Designing a minibinder for a Paenibacillus DUF5071 domain-containing protein

Target sequence: MNQELSALILRSKMDYERLEAVRMTDLCEIPEIIPHLLEWTQDLNWPVAIPIIEKLLAYPVFPIFTTQDGIWKDNVIQYYIRELSLEYKTAFTEELVRIVENPTDDEIDDEVVKSAASALEEINQFLLS

Starting binder sequence: PRASPRALRRASNKAMRALARLRKAQGRESASLDERVRAVDEEVPELSPEDKRIVVIMVAFGI

In silico complex, binder last:
């Protein structure tokens, strides 16, 4: 378990070898890797970030962020949650509502409130049709 | 005045998101310089021309 897990933890933002190993792995078989992979979504400029988010779209897990980094939260809303199918997007409705109604300081400072409201409006427009 | 480093990071992440969607829709691995410039112009129109050029560099070099 530790050996398999540690072999999938990327060592840098340019660790293409382990990125490929992650791509070839069924993450359902090693779900402990998911929190480690989410760390690479902090900055979409990191070369591994977009490929990792795209891998994670096949595993519509609910990301629970305890971070105080609103840019990271915004990446998850705008490139992960918004890219999920509508049925999976709706699983995030409670967290999106929380951000709009009771934002933390970082969510205010990094414009996450606007992103959450936009994602909710997208969900609501579909449901009202 | 020049945008703060955090504002530039925020802008670059917005542009990267738009570029990733464009590349996925086109089935391509990389964006052209023109596509990068357009993404920055569209996603963060409020930035000065100098700050937009900085963001384009950040996006192009992964920094």
């Amino acid at each position: 378990m530790n050996q398999e897990l540690s072999a999938l933890i990327l060592r840098s933002k340019m660790d293409y070898e382990r990125l490929e190993a992650v791509r070839m792995t069924d993450l359902c078989e090693i779900p402990e890797i998911i929190p480690h992979l989410l760390e690479w979504t902090q900055d979409l400029n990191w070369p591994v970030a977009i490929p990792i988010i795209e891998k994670l779209l096949a595993y519509p897990v609910f990301p629970i962020f305890t971070t105080q980094d609103g840019i990271w939260k915004d990446n998850v809303i705008q490139y992960y949650i918004r890219e999920l199918s509508l049925e999976y997007k709706t699983a995030f409705t409670e967290e999106l509502v929380r951000i709009v109604e009771n934002p933390t300081d970082d969510e205010i400072d990094d414009e996450v409130v606007k992103s959450a409201a936009s994602a909710l409006e997208e969900i609501n427009q579909f449901l009202l049709s | 005045p020049r945008a703060s480093p955090r504002a530039l990071r925020r802008a670059s992440n917005k542009a990267m998101r738009a570029l990733a969607r464009l590349r996925k829709a086109q089935g391509r691995e990389s964006a052209s310089l023109d596509e990068r410039v357009r993404a920055v112009d569209e996603e963060v129109p409020e930035l000065s021309p100098e700050d937009k050029r900085i963001v384009v560099i950040m996006v192009a070099f992964g920094i």

Nothing here is measured in an experiment: all structures and effects on binding are computational predictions.

The reference, the best design to date, is at first the starting binder. What happens when its first helix takes the mutations N13Y and R17T?

Prediction: The mutant comes out far behind, with no reliable binding pose. In the reference, binder N13 hydrogen bonds to target D43, N75 and the L44 backbone, while binder R17 rests against target Y79. Tyrosine may be too bulky for that close polar network, but the effects of the two mutations cannot be separated.

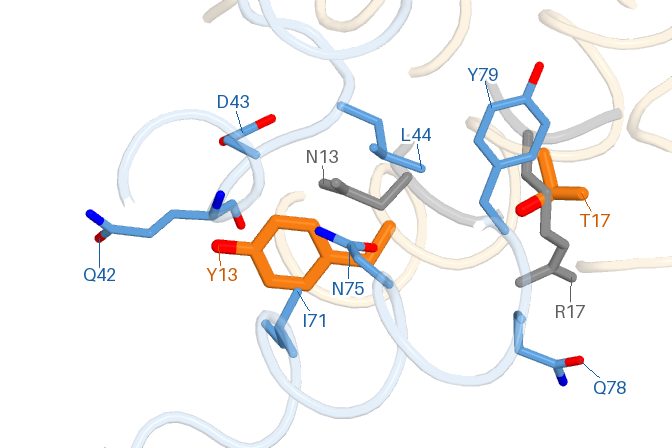
N13Y and R17T laid onto the reference pose near target D43, L44, N75 and Y79, with old side chains gray, new ones orange and target residues blue. Only one of the repeated predictions is pictured each time, with dashes for its possible hydrogen bonds; the text goes by what most predictions agree on, which may be fewer bonds.

How does the binder respond to R17Y alone?

Prediction: Computed binding is about unchanged, and the reference stays. Where arginine meets only target Y79, tyrosine also lies against L44 and Q78 and hydrogen bonds to the Q78 backbone. The position accepts an uncharged ring, though the added contacts bring no clear gain.

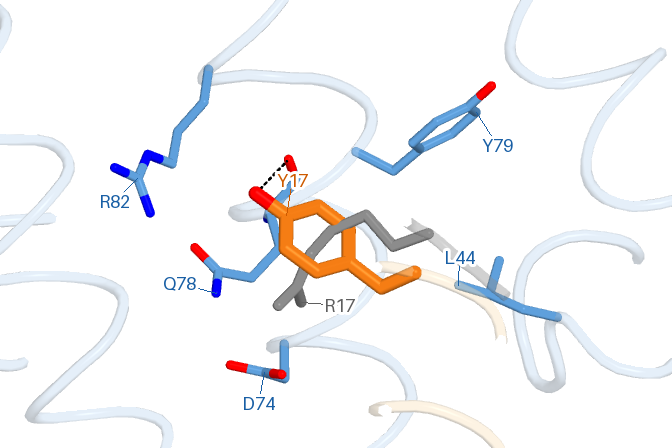
R17Y beside target L44, Q78 and Y79.

What does R10E, also in the first helix, do?

Prediction: Computed binding goes down sharply, and the mutant cannot be placed on the target with confidence. Binder R10 lies against target I71 and forms a salt bridge with D110. Glutamate would bring a negative charge toward D110 and its acidic neighbors, probably turning attraction into repulsion.

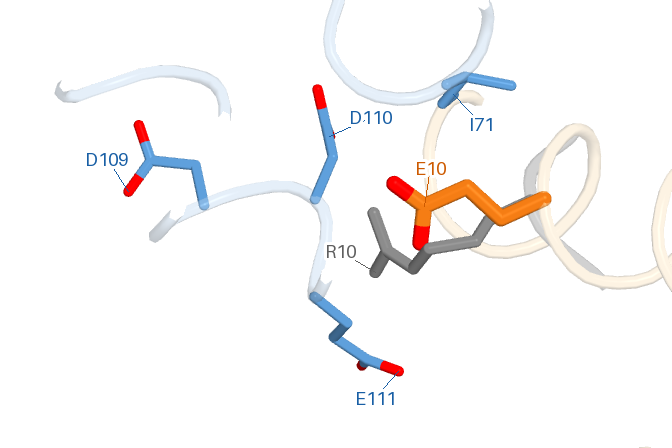
R10E laid onto the reference pose near target I71, D109, D110 and E111.

What follows from S12A in the same helix?

Prediction: The mutant comes out ahead and becomes the reference. Binder S12 hydrogen bonds to target N45, whereas alanine makes no lasting contact. Elsewhere, the binder's M58 backbone gains a hydrogen bond to N45, and its R17 gains contact with target L44 and a salt bridge with D74, although binder N13 stops resting against L44. Alanine favors helices and may let the binder settle differently, outweighing the lost serine bond.

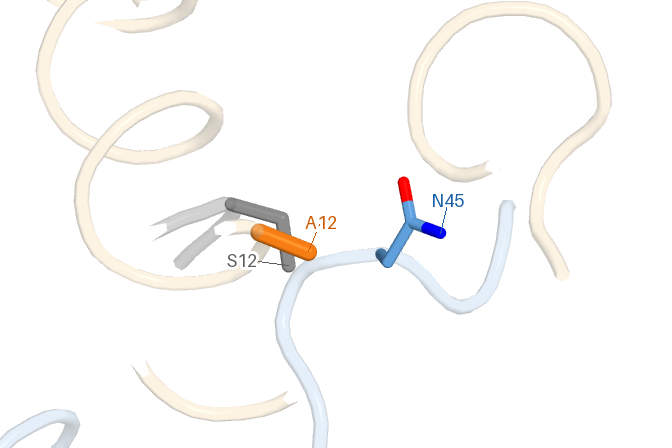
S12A beside target N45.

With A12 in place, what is the effect of M16R?

Prediction: The mutation is computed to be strongly unfavorable, leaving no dependable pose. Binder M16, in the first helix, nestles against target L44 and N45. Arginine is longer and charged, and neither of those residues can balance its charge, which may explain the loss.

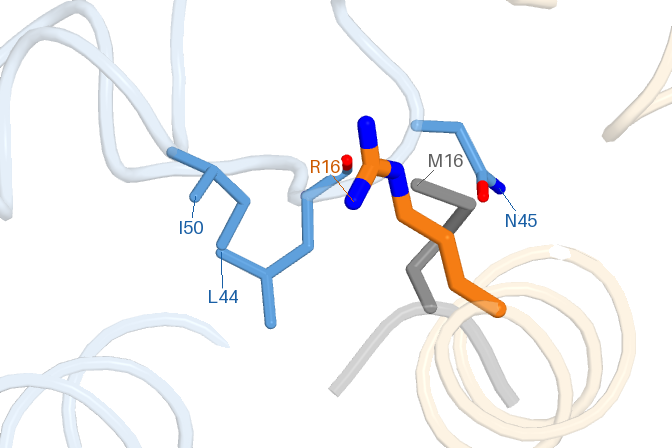
M16R near target L44, N45 and I50.

How does the pairing of R6N in the first helix with V59F in the third fare?

Prediction: It comes out far behind, and its placement is uncertain. Binder R6 forms salt bridges with target D69 and D110 and leans on I71, while binder V59 only grazes target N45. Asparagine lacks arginine's charge and reach, and phenylalanine could crowd its surroundings; either or both may be responsible.

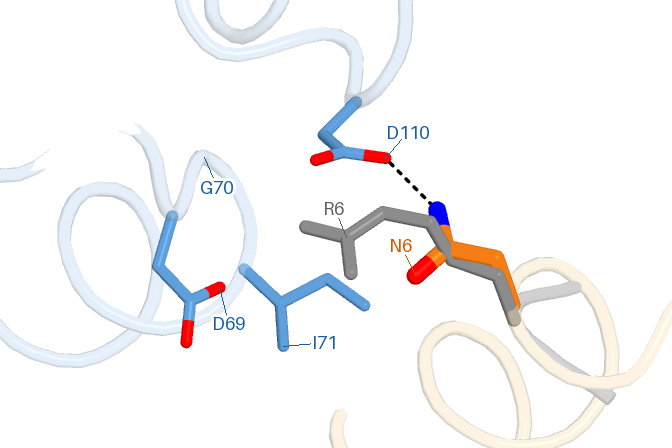
R6N near target D69, I71 and D110.

And what about V59A on its own?

Prediction: Computed binding goes down. Alanine, like valine, only brushes target N45, but the hydrogen bond from the binder's M58 backbone to N45 disappears. Valine may therefore matter indirectly, by helping to hold the third helix in position.

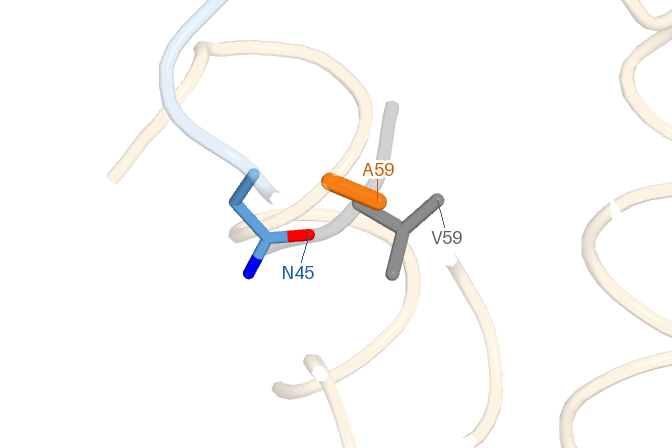
V59A beside target N45.

What happens with M16F and K24L together in the first helix?

Prediction: The pair is predicted to impair binding severely, and no convincing pose emerges. A rigid ring replaces the flexible methionine against target L44 and N45, and leucine cannot make the salt bridge that binder K24 forms with target E83. Poor fit and lost charge are both plausible causes.

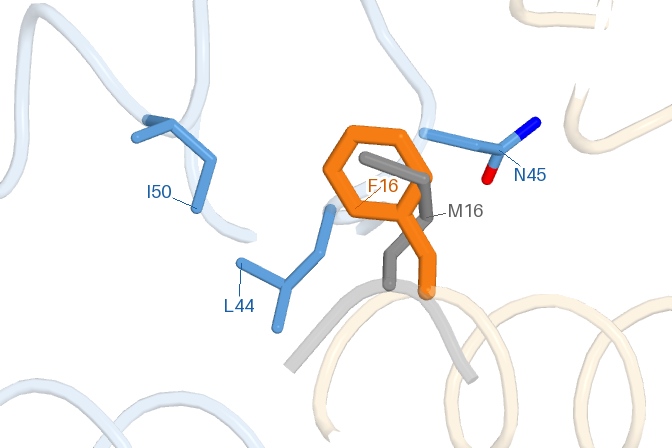
M16F near target L44, N45 and I50.

Where do R6E and R17L leave the binder?

Prediction: They leave it far behind the reference, without a trustworthy pose. Glutamate at binder position 6 would face the like charges of target D69 and D110. Binder R17 by now lies along target L44, Q78 and Y79, with a salt bridge to D74 and a hydrogen bond to N75 that leucine cannot make. The charge reversal is a natural suspect, but this mutant does not isolate it.

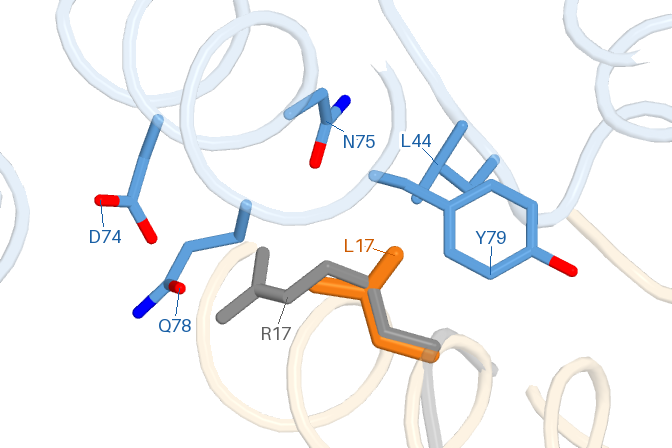
R17L laid onto the reference pose near target L44, D74, N75, Q78 and Y79.

What does R17F do by itself?

Prediction: It is predicted to diminish binding. Phenylalanine keeps the contacts with target L44 and Y79 but gives up those with D74, N75 and Q78. Binder R21 also loses its hydrogen bond to the Q78 backbone and its contact with Y79. The ring may seat this stretch of helix less well, perhaps because it lacks the hydroxyl of tyrosine, which is tolerated in the starting binder.

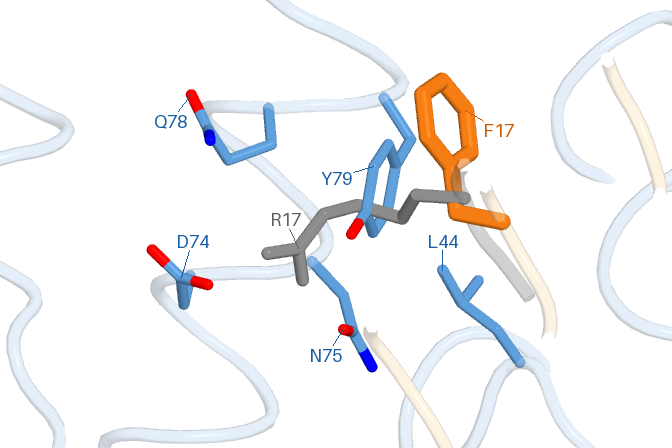
R17F beside target L44, D74, N75, Q78 and Y79.

How do R6K and R9M, a turn apart in the first helix, affect the design?

Prediction: Computed binding falls steeply, and the binder finds no well-defined position. Binder R9 forms salt bridges with target D43 and D69, hydrogen bonds to the Q42 backbone and touches I71. Methionine could preserve only the nonpolar part of that role. Lysine keeps the charge at position 6 but may span target D69 and D110 less well than arginine. Each mutation's share is unknown.

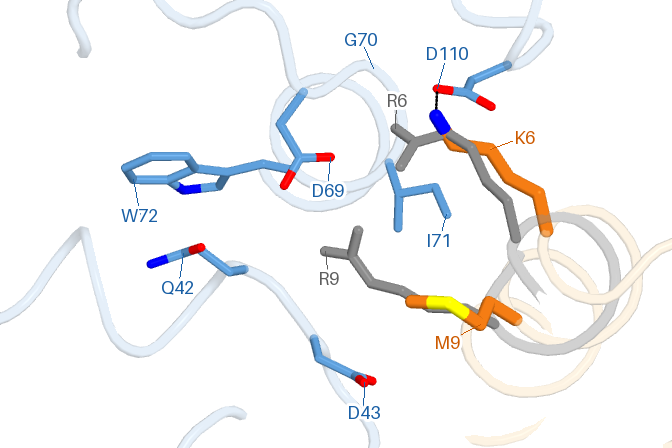
R6K and R9M near target Q42, D43, D69, I71 and D110.

What comes of combining K24R in the first helix with G62H in the binder's tail?

Prediction: The pair is predicted to boost binding greatly, and this mutant becomes the reference. Binder R24 keeps lysine's salt bridge with target E83 and also reaches E54, adding close contact and a salt bridge there. Binder H62 retains glycine's backbone hydrogen bond to target K13, while newly bonding to the N45 backbone and resting against P47. Both larger side chains reach more of the target, so the gain cannot be assigned to either alone.

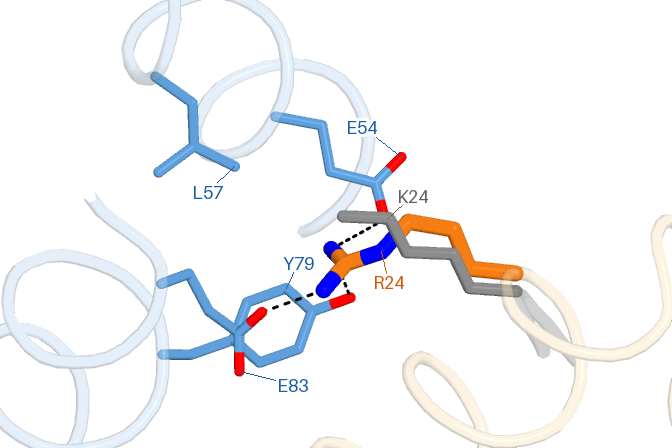
K24R beside target E54, L57, Y79 and E83.

How does M16R behave now that the reference carries R24 and H62?

Prediction: The mutant again comes out far behind, lacking a credible pose. Binder M16 still sits against target L44 and N45, and the contacts added elsewhere do not rescue its replacement. The repeat suggests that this site itself is poorly suited to a long, charged side chain.

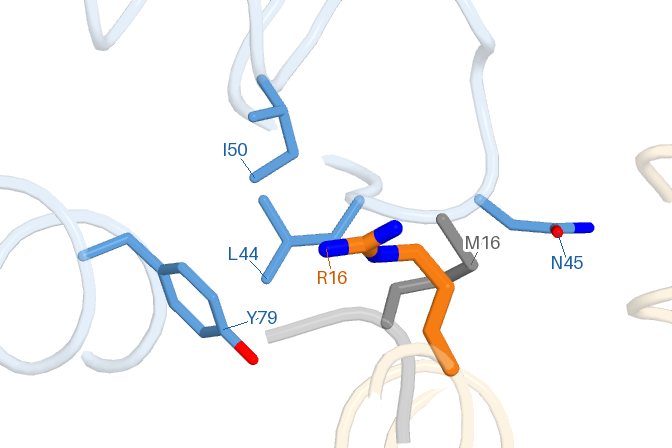
M16R near target L44, N45, I50 and Y79.

What is the effect of I63Y at the binder's C-terminus?

Prediction: The mutation is computed to be unfavorable. Isoleucine and tyrosine both make only glancing contact with target N45, so the contacts do not explain the decline.

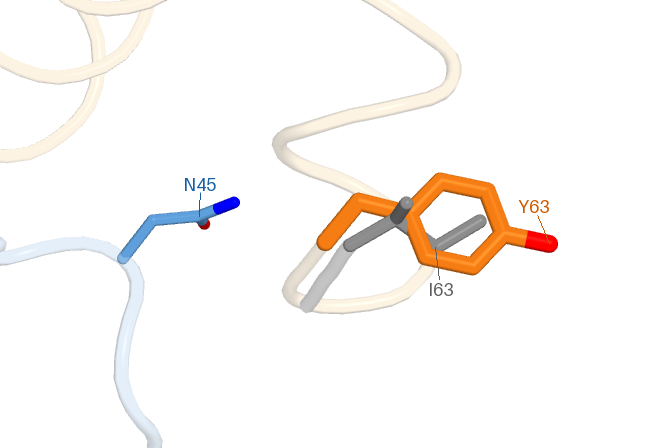
I63Y beside target N45.

Back in the first helix, how does R17I fare?

Prediction: Computed binding goes up, making this mutant the reference. Isoleucine keeps the contacts with target L44, Q78 and Y79 while shedding arginine's salt bridge with D74 and hydrogen bond to N75. Binder R24 also loses its salt bridge with target E54. A compact nonpolar side chain may fit between the target's leucine and tyrosine better than a ring or a long charged chain. Since the polar bonds are dispensable here, phenylalanine's earlier setback more likely reflects shape.

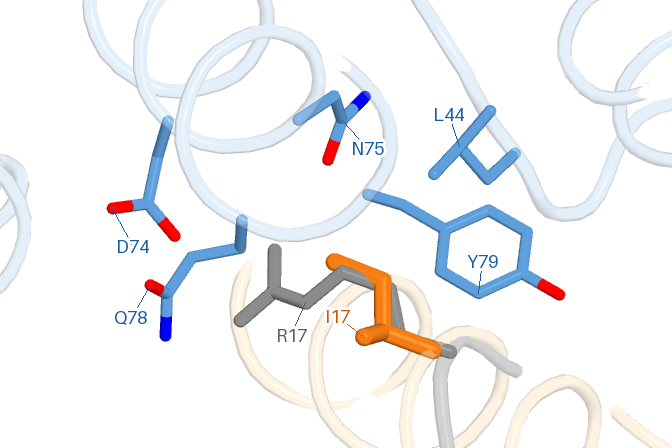
R17I beside target L44, D74, N75, Q78 and Y79.

With I17 next door, what does M16Q do?

Prediction: The mutant comes out roughly level, so the reference is retained. Glutamine keeps methionine's contacts with target L44 and N45 and adds a hydrogen bond to N45. Binder A12 now touches N45 and binder N13 touches L44, while binder I17 loses target Q78. Glutamine is uncharged, flexible and close to methionine in size, which may be what this position requires.

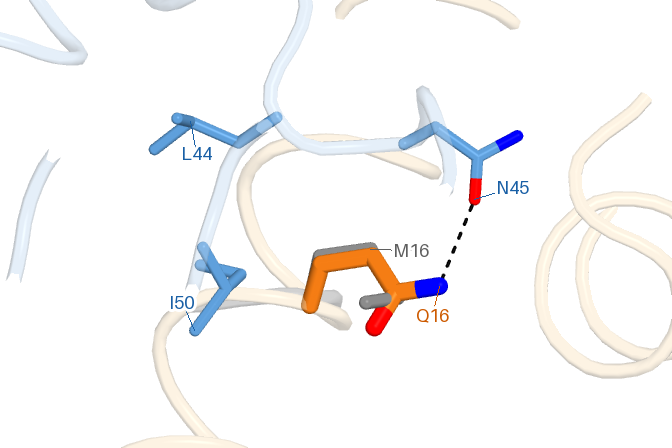
M16Q beside target L44, N45 and I50.

What happens when N13D swaps an amide for an acid in the first helix?

Prediction: The change is predicted to impair binding, and the reference stands. Aspartate still hydrogen bonds to target N75 and the L44 backbone, and adds a bond to the N45 backbone. However, it loses asparagine's hydrogen bond to D43 and contact with I71, and binder I17 slips away from target Q78. Its negative charge sits close to D43, so repulsion is a likely cause.

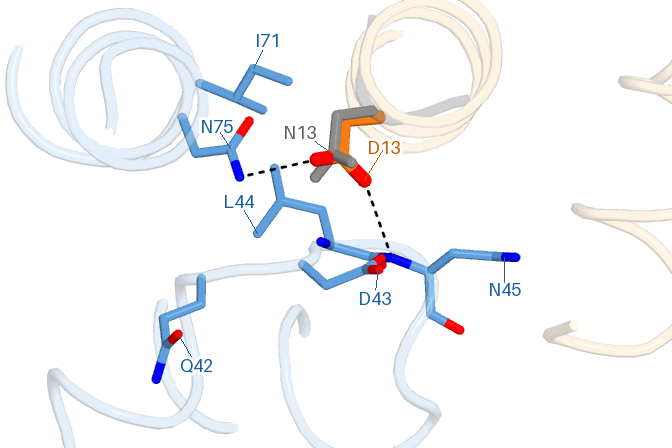
N13D beside target D43, L44, N45, I71 and N75.

The best design overall carries S12A, R17I, K24R and G62H. It comes out far ahead of the starting binder in the prediction, with a confidently modelled interface.

Final binder sequence: PRASPRALRRAANKAMIALARLRRAQGRESASLDERVRAVDEEVPELSPEDKRIVVIMVAFHI

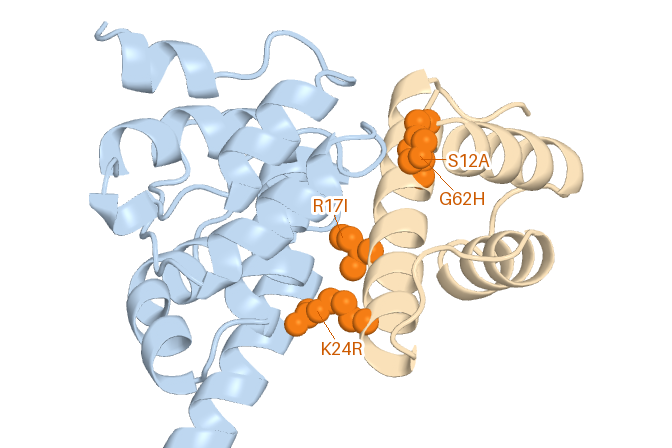
The whole final complex, with the target pale blue, the binder pale orange and side chains that differ from the start as orange spheres.

For this target, the predictions favor a first helix with positive charge at both ends of its binding face. Binder R6, R9 and R10 surround target I71 and pair with the acids D43, D69 and D110, while binder K14 meets target E111. At the other end, binder R21 and R24 pair with target E83, and binder R23 with target E54.

Between these charged groups, the predictions favor alanine at binder position 12, a neutral amide at 13, a flexible uncharged side chain such as methionine or glutamine at 16, and isoleucine at 17 against target L44 and Y79. Near target N45 and P47, they favor keeping binder V59 and I63, with H62 supported only in combination with R24.

The changes computed to be unfavorable on their own are acids at binder positions 10 and 13, arginine at 16, phenylalanine at 17, alanine at 59 and tyrosine at 63. Replacing R6 or R9 also calls for caution, although those mutations appear only in pairs.